Exploring a minibinder interface with a DUF2185 protein

The target is a DUF2185 domain-containing protein from Burkholderiaceae.

Target sequence: MRGWSFKDPMNTAVIANRKIIFEHAWISYVSHDSDDGAWQFHSNQPEPIAESDAVVVSLKKIVDLDSTVLYLSDLPMGWHAWRDFPDAPWQKAEMR

Starting minibinder sequence: MPEDEPLVKVTVRKDGDVLTVTVERPDGKSREVSPALLAGVPRDIANQLLASDSDVVTLQLPESMVEEGERVLRRFLDRSRRRRRR

In silico complex, binder last:
């Protein structure tokens, strides 16, 4: 069952690498920041990213692109998640 | 009570998933900024902007919210460099 499991509404503004949105890059790393509660979505890109790579989209857009993000709906503020390839299960930990 | 902090005009233009954000200061000078700076506004405001059907939304915001957005952007850039299991 694929209901909306986040407490955050579907229109929650989140920060993502533009390549996830526009270039089909897969999501390798997610943080739920303690400072402001923001969700961040990062790609597995070897190069440093530029300011222009940071975009804002709805949380729904992220979930529509990759439904495995729904498994992170219970990730507490101050935690992050990662995986080494697109089909791997998410690994979760408290951020240091 | 807030200081007499000047308000800036923030214009968000939406074209599909593409956001363009410009900031116009009281002196009339404007510049395009990263959309990630929207993370420096209160979450209810940012969420409402994304939910709006309008192609263009204009807000008057304290300049400090734009500066907070710069800090959020920097955290995003720093985190991308420090991919971590922590």
């Amino acid at each position: 069952m694929r209901g909306w499991s986040f407490k955050d509404p579907m229109n929650t503004a989140v920060i993502a690498n533009r390549k996830i949105i526009f270039e089909h890059a897969w999501i390798s790393y997610v943080s739920h920041d303690s400072d402001d509660g923001a969700w961040q979505f990062h790609s597995n890109q070897p190069e440093p990213i530029a300011e222009s790579d940071a975009v804002v989209v709805s949380l729904k857009k992220i979930v529509d692109l990759d439904s495995t993000v729904l498994y992170l709906s219970d990730l507490p503020m101050g935690w992050h998640a990662w995986r080494d390839f697109p089909d791997a299960p998410w690994q979760k930990a408290e951020m240091r | 009570m807030p200081e007499d902090e000047p308000l800036v005009k923030v214009t968000v233009r939406k074209d599909g998933d593409v956001l363009t954000v410009t900031v116009e200061r009281p002196d009339g000078k404007s510049r395009e900024v990263s959309p990630a700076l929207l993370a420096g506004v209160p979450r209810d405001i940012a969420n409402q902007l994304l939910a709006s059907d309008s192609d263009v939304v204009t807000l008057q915001l304290p300049e400090s919210m734009v500066e907070e957005g710069e800090r959020v952007l920097r955290r995003f850039l720093d985190r991308s460099r420090r991919r971590r299991r922590r």

All structures and binding effects described here are computed, not measured.

The first variant, L77R/S80R in the binder's third helix, is a poorer predicted binder than the starting design. L77 lies against target I49 and E51, and S80 also rests on I49. R77 forms a salt bridge with E51, but both arginines lose I49, and R80 only grazes target Y29. The new charge pair apparently fails to repay the loss of cover over a hydrophobic side chain.

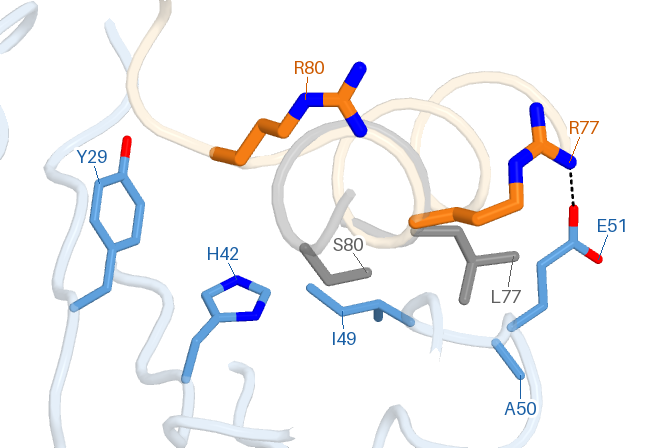
Binder L77R/S80R near target Y29, I49 and E51, with old side chains in gray, new ones in orange and target residues in blue. These views use one predicted model apiece and draw its polar contacts as dashes; the discussion ignores those that don't recur across predictions.

A36E, in the first helix, gives a predicted loss against the starting design. The alanine sits at the edge of contact with target I15 and V56, whereas the glutamate reaches target E51 and A54. Placing a carboxylate near hydrophobic residues and beside another acid probably costs more than the added contact returns.

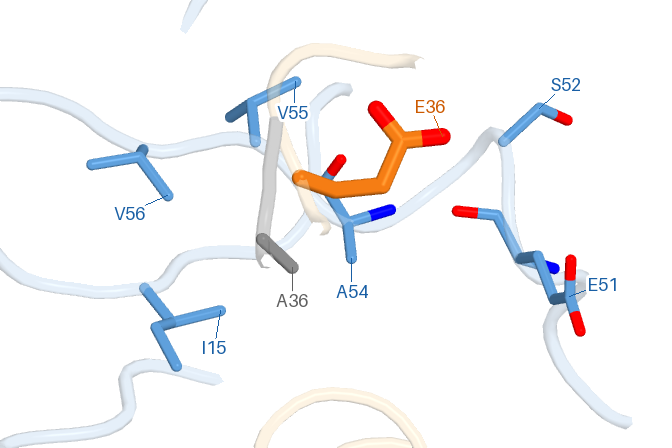
Binder A36E with target I15, E51, A54 and V56.

With R79F, in the third helix, the predicted effect is negative. The arginine lies along target Y29 and M95 and forms a salt bridge with D33. Phenylalanine keeps Y29 and finds target H42 and I49, but cannot pair with the acid, and binder S80 loses I49. This site seems to value a charged, polar tip more than extra aromatic surface.

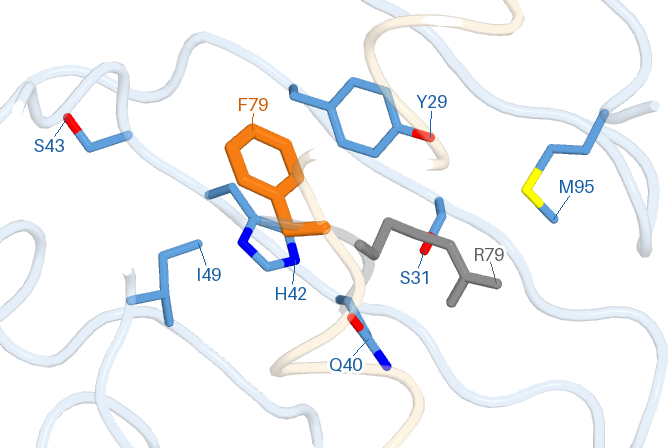
Binder R79F with target Y29, H42, I49 and M95.

F76W, a turn earlier in that helix, is inferior by the score to the starting design. F76 nestles among target I15, A16, Q40, H42, I49 and A54. Tryptophan retains most of these neighbors, giving up A16 and adding N17 and D53. The contacts show no obvious defect, though the larger indole may fit the pocket less comfortably.

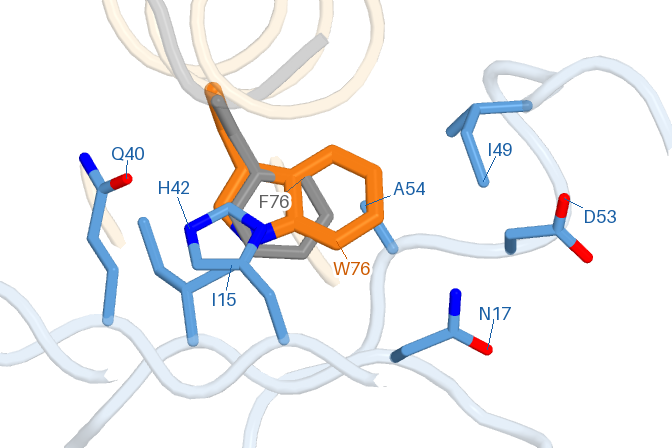
Binder F76W among target I15, N17, Q40, H42, I49, D53 and A54.

The replacement A36V in the first helix brings a predicted gain. Where alanine only brushes target I15 and V56, valine makes proper contact with I15, a strand residue that also borders binder F76. A modest nonpolar extension plausibly closes a gap without the charge that glutamate brings. This variant becomes the current lead.

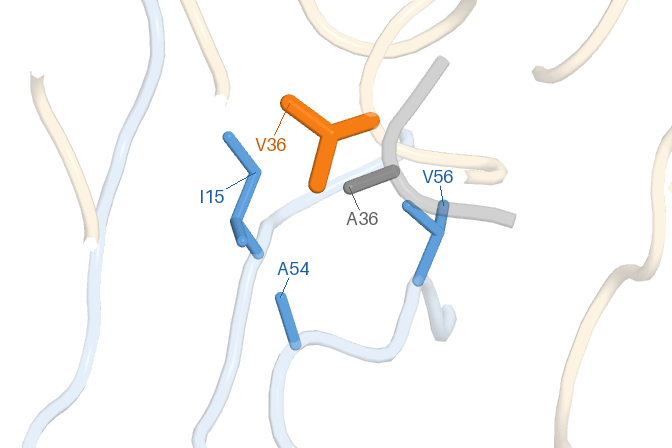
Binder A36V beside target I15, A54 and V56.

V18A/L73A, in the second strand and third helix, is a far poorer predicted binder than the current lead. V18 sits against target F22, V55 and V57, and L73 against target E51. The alanines keep only marginal contact at either site, and binder R79 also loses target Y29. Nonpolar surface disappears in separate places at once, so this variant alone cannot say which matters.

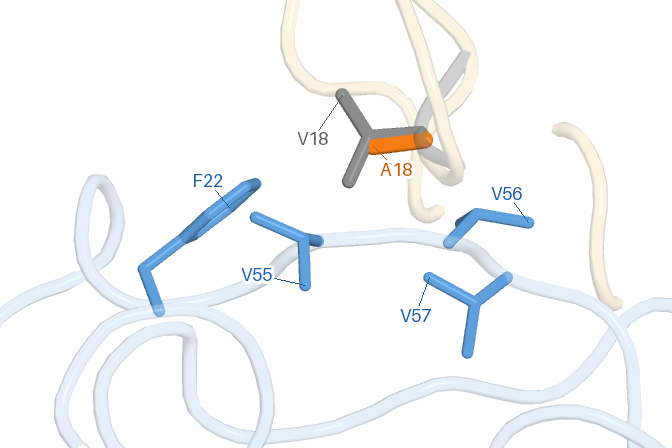
Binder V18A with target F22, V55, V56 and V57.

V18A on its own leaves predicted binding about the same, and is not carried forward. Its contacts with target F22, V55 and V57 fade just as before, while binder R75 picks up a salt bridge to target D33. The valine therefore looks dispensable here, and the preceding large loss points to L73A, either alone or in combination with V18A.

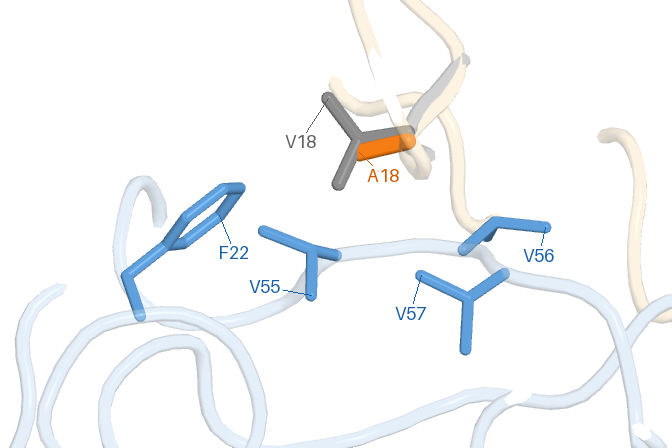
Binder V18A as a single replacement, facing target F22, V55, V56 and V57.

For F76Q the predicted effect is negative. Glutamine abandons the pocket around target I15, H42, I49 and A54 and hydrogen bonds to target D36 instead. The pose shifts: binder S34 and R74 engage target E51, while binder V18, A39 and L73 lose contacts. I infer that the phenyl ring helps set the position of the whole binder, a job a flexible amide does poorly.

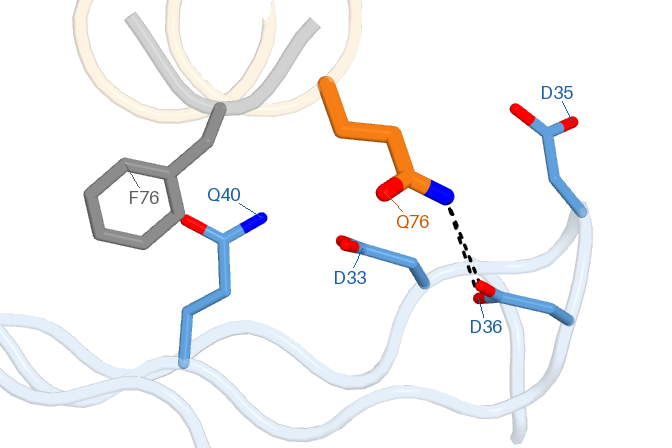
Binder F76Q near target D33, D35, D36 and Q40, with the old binder laid onto the new pose.

R84T, toward the end of the third helix, is essentially level with the current lead by the score and is not kept. The arginine only skims target H80 and W82, and threonine has no persistent partner. There seems to be little to lose by removing this charge.

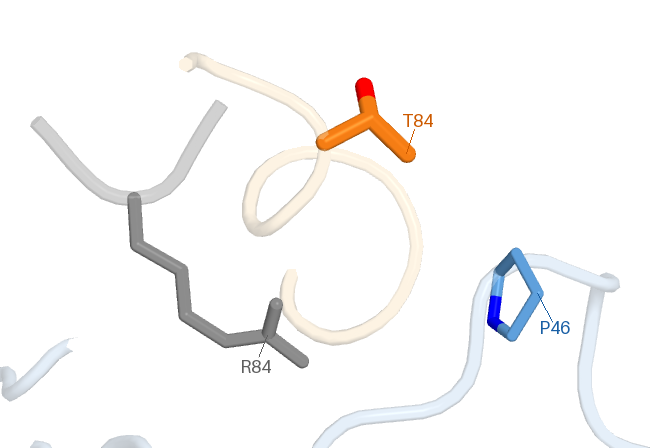
Binder R84T and target P46, with the old binder superposed on the new pose.

V72T/R84Q, both in the third helix, makes a better predicted binder. Position 72 stays peripheral, with valine lightly touching target I15 and D36, and threonine only I15. Q84 exchanges the arginine's faint contacts for hydrogen bonds to the backbone of target Q45 and E47, a natural pairing between an amide and a loop. Binder R79 also gains hydrogen bonds to target S31 and Q40 while leaving M95. These polar bonds are a plausible source of the gain, though neither replacement is tested alone. Both join A36V in the current lead.

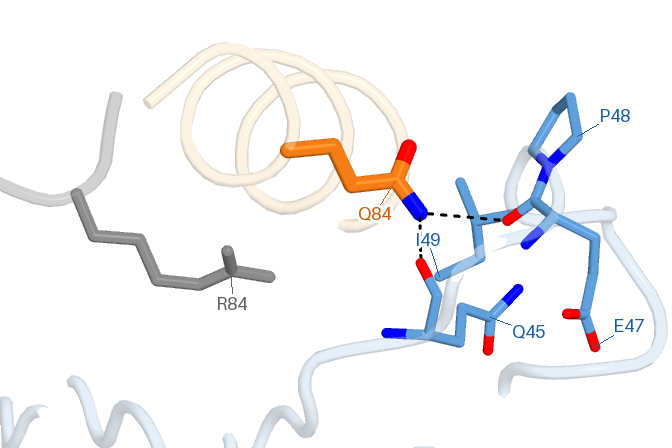
Binder R84Q beside target Q45, E47, P48 and I49, with the old binder laid onto the new pose.

L77R/S80K produces a predicted loss against this new lead. R77 again pairs with target E51, and both positions again let go of target I49. K80 hydrogen bonds to the backbone of target Q45, but binder Q84 loses its bonds to that loop and R79 loses target Q40. The long basic side chains appear to make their new interactions at the expense of existing ones.

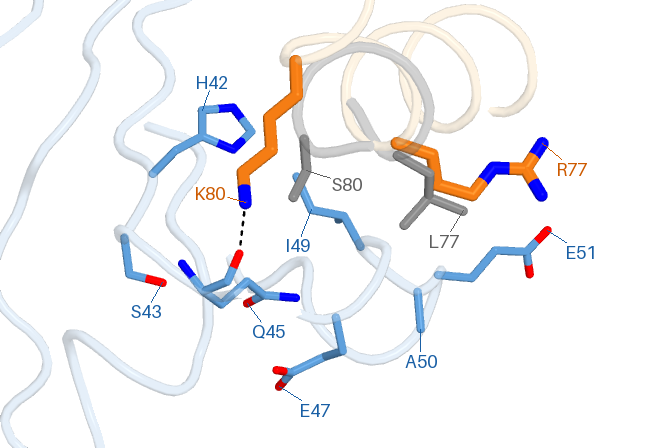
Binder L77R/S80K with target Q45, E47, I49 and E51.

The third-helix pair L73Q/R75N is far inferior by the score. Locally little changes: glutamine lies against target E51 as leucine does, and asparagine hovers near target D33, D35 and Q40, where arginine only grazes D35. Farther off, binder R79 loses its hydrogen bonds to target S31 and Q40, and binder P35 loses target V55. The direct contacts do not explain so large a drop. Less hydrophobicity at 73 or the removal of a positive charge beside an acidic patch could contribute.

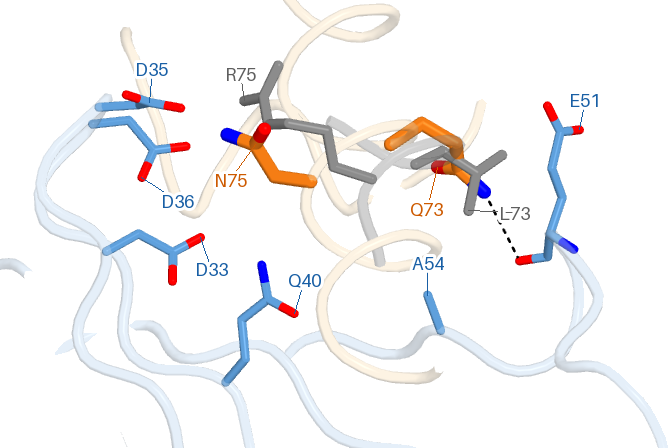
Binder L73Q/R75N with target D33, D35, Q40 and E51.

L50I/R83W, in the second and third helices, yields a poorer predicted binder. Isoleucine keeps the leucine's contacts with target N11, A13 and S58 and adds V57. Tryptophan keeps the arginine's contact with target Y29 and adds W82. However, binder V18 loses target V55 and V57, and the backbone hydrogen bond between binder L19 and target V56 disappears. The local additions may come at the price of unseating the binder's strand, though either replacement could be responsible.

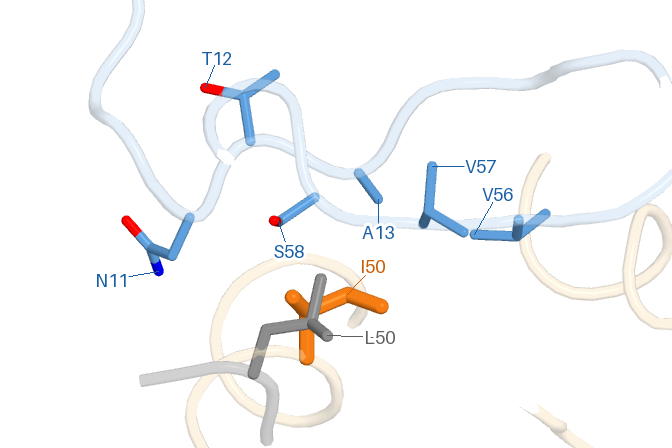
Binder L50I among target N11, A13, V57 and S58.

A large predicted loss accompanies F76T/R83V, both in the third helix. Of the phenylalanine's pocket, threonine retains only target Q40, while position 83 moves from target Y29 to H80. The binder shifts, with its P35 coming off target V55 and its V36 and A39 off target I15. The resemblance to F76Q suggests that vacating the pocket is important, although R83V may add to the damage.

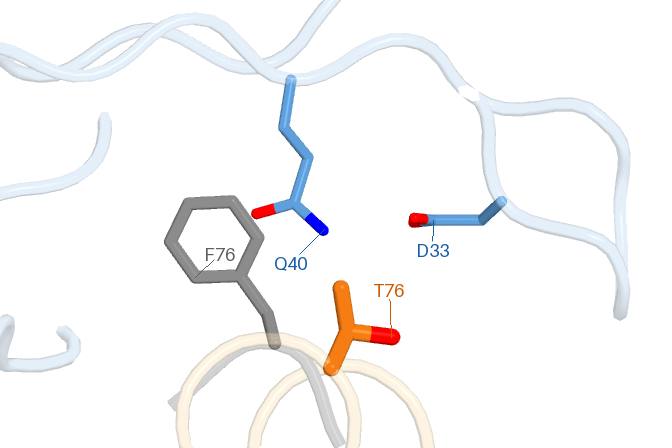
Binder F76T near target D33 and Q40, with the old binder superposed on the new pose.

S80K alone has a strongly negative predicted effect. Serine fits against target I49, whereas lysine makes only glancing contact with I49 and Q45. Its binder neighbors suffer too: R79 loses target Q40, R83 loses target Y29, and Q84 loses the target Q45 backbone. New bonds from binder T72 and R75 to target D36 do not compensate. Position 80 probably needs to stay small. Since L77R/S80K gives a milder loss, the paired variants do not establish that L77R is itself harmful.

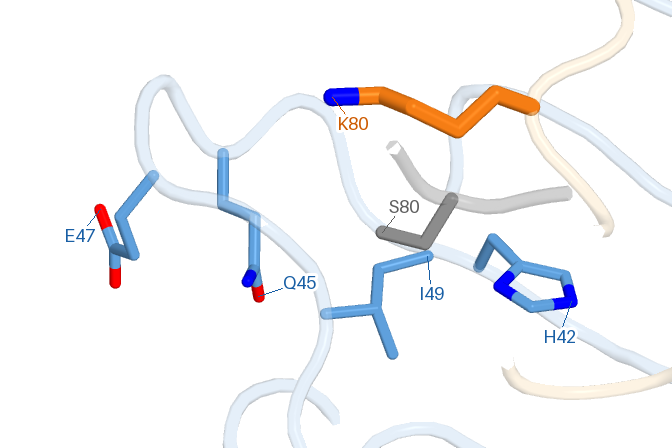
Binder S80K with target H42, Q45, E47 and I49.

R43L/R81K, in the second and third helices, is a much poorer predicted binder. R43 hydrogen bonds to the backbone of target D36, which a leucine side chain cannot do, and L43 sits only loosely by target A13 and D36. R81 has just a faint contact with target I49, and lysine has no lasting one. Binder L50 and R79 also lose target N11 and Q40, respectively. The missing R43 bond is the likelier cause, but it is not isolated.

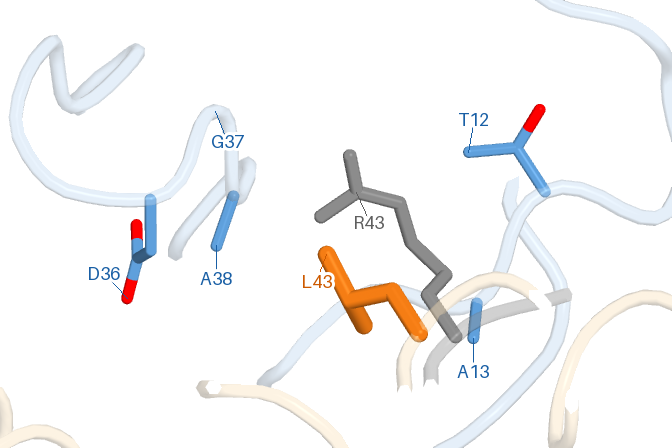
Binder R43L near target A13, D36 and G37.

L19F/V36S, in the second strand and first helix, gives a large predicted loss. Phenylalanine still lies against target V56, but the backbone hydrogen bond that L19 makes with it is gone, perhaps because the ring displaces the strand. Serine weakens the contact with target I15 that valine supplies. Binder V18, P35 and L50 also lose contacts along target V55 to S58. Both replacements could loosen this face of the interface.

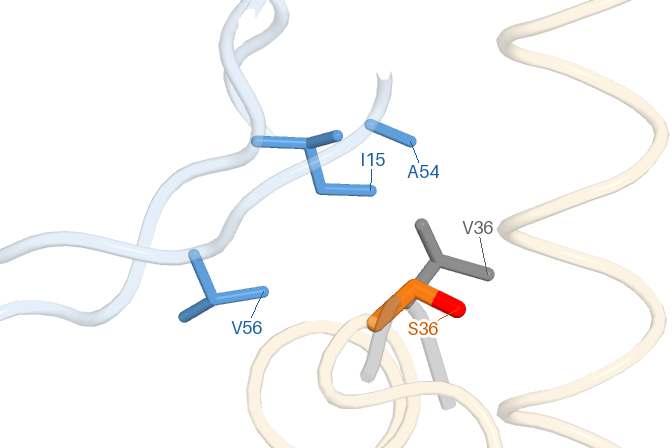
Binder V36S beside target I15, A54 and V56.

The best design overall carries A36V/V72T/R84Q. It is a far better predicted binder than the starting design, and its interface is modelled with confidence.

Final sequence: MPEDEPLVKVTVRKDGDVLTVTVERPDGKSREVSPVLLAGVPRDIANQLLASDSDVVTLQLPESMVEEGERTLRRFLDRSRRRQRR

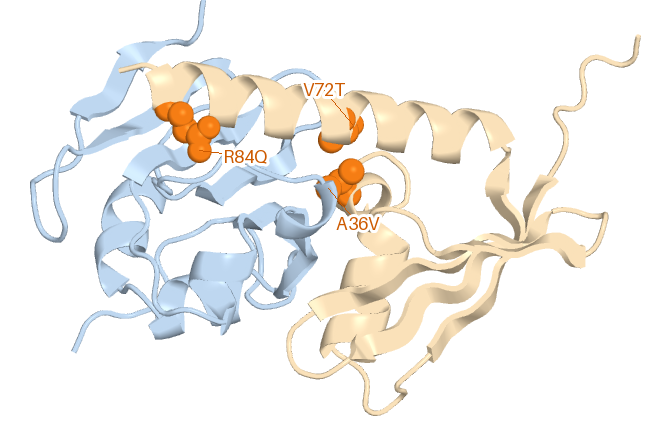
The final complex, with the target in pale blue, the binder in pale orange and the side chains of A36V/V72T/R84Q as orange spheres.

The predictions favor a binder anchored by phenylalanine at 76, in the pocket around target I15, H42, I49 and A54. Tryptophan fares worse there, and both variants with a smaller polar residue shift the pose. Nearby, they favor a compact hydrophobe, valine, at binder 36 against target I15, and probably leucine at 73, whose replacements appear only in pairs. Designs that keep binder L19 bonded to the backbone of target V56 fare better than those that lose this bond, whereas binder V18 tolerates alanine.

Around that core, the preferred design uses well-placed polar groups: binder R79 for target D33, S31 and Q40, binder R43 for the target D36 backbone, and binder Q84, introduced together with T72, for the backbone of target Q45 and E47. Of these, only R79 is supported by a single replacement. A small serine at binder 80 appears to leave room for this arrangement while joining L77 over target I49. The predictions argue against long basic residues at 80, an acid at 36, an aromatic in place of R79, and any added contact that comes at the cost of its neighbors' hydrogen bonds.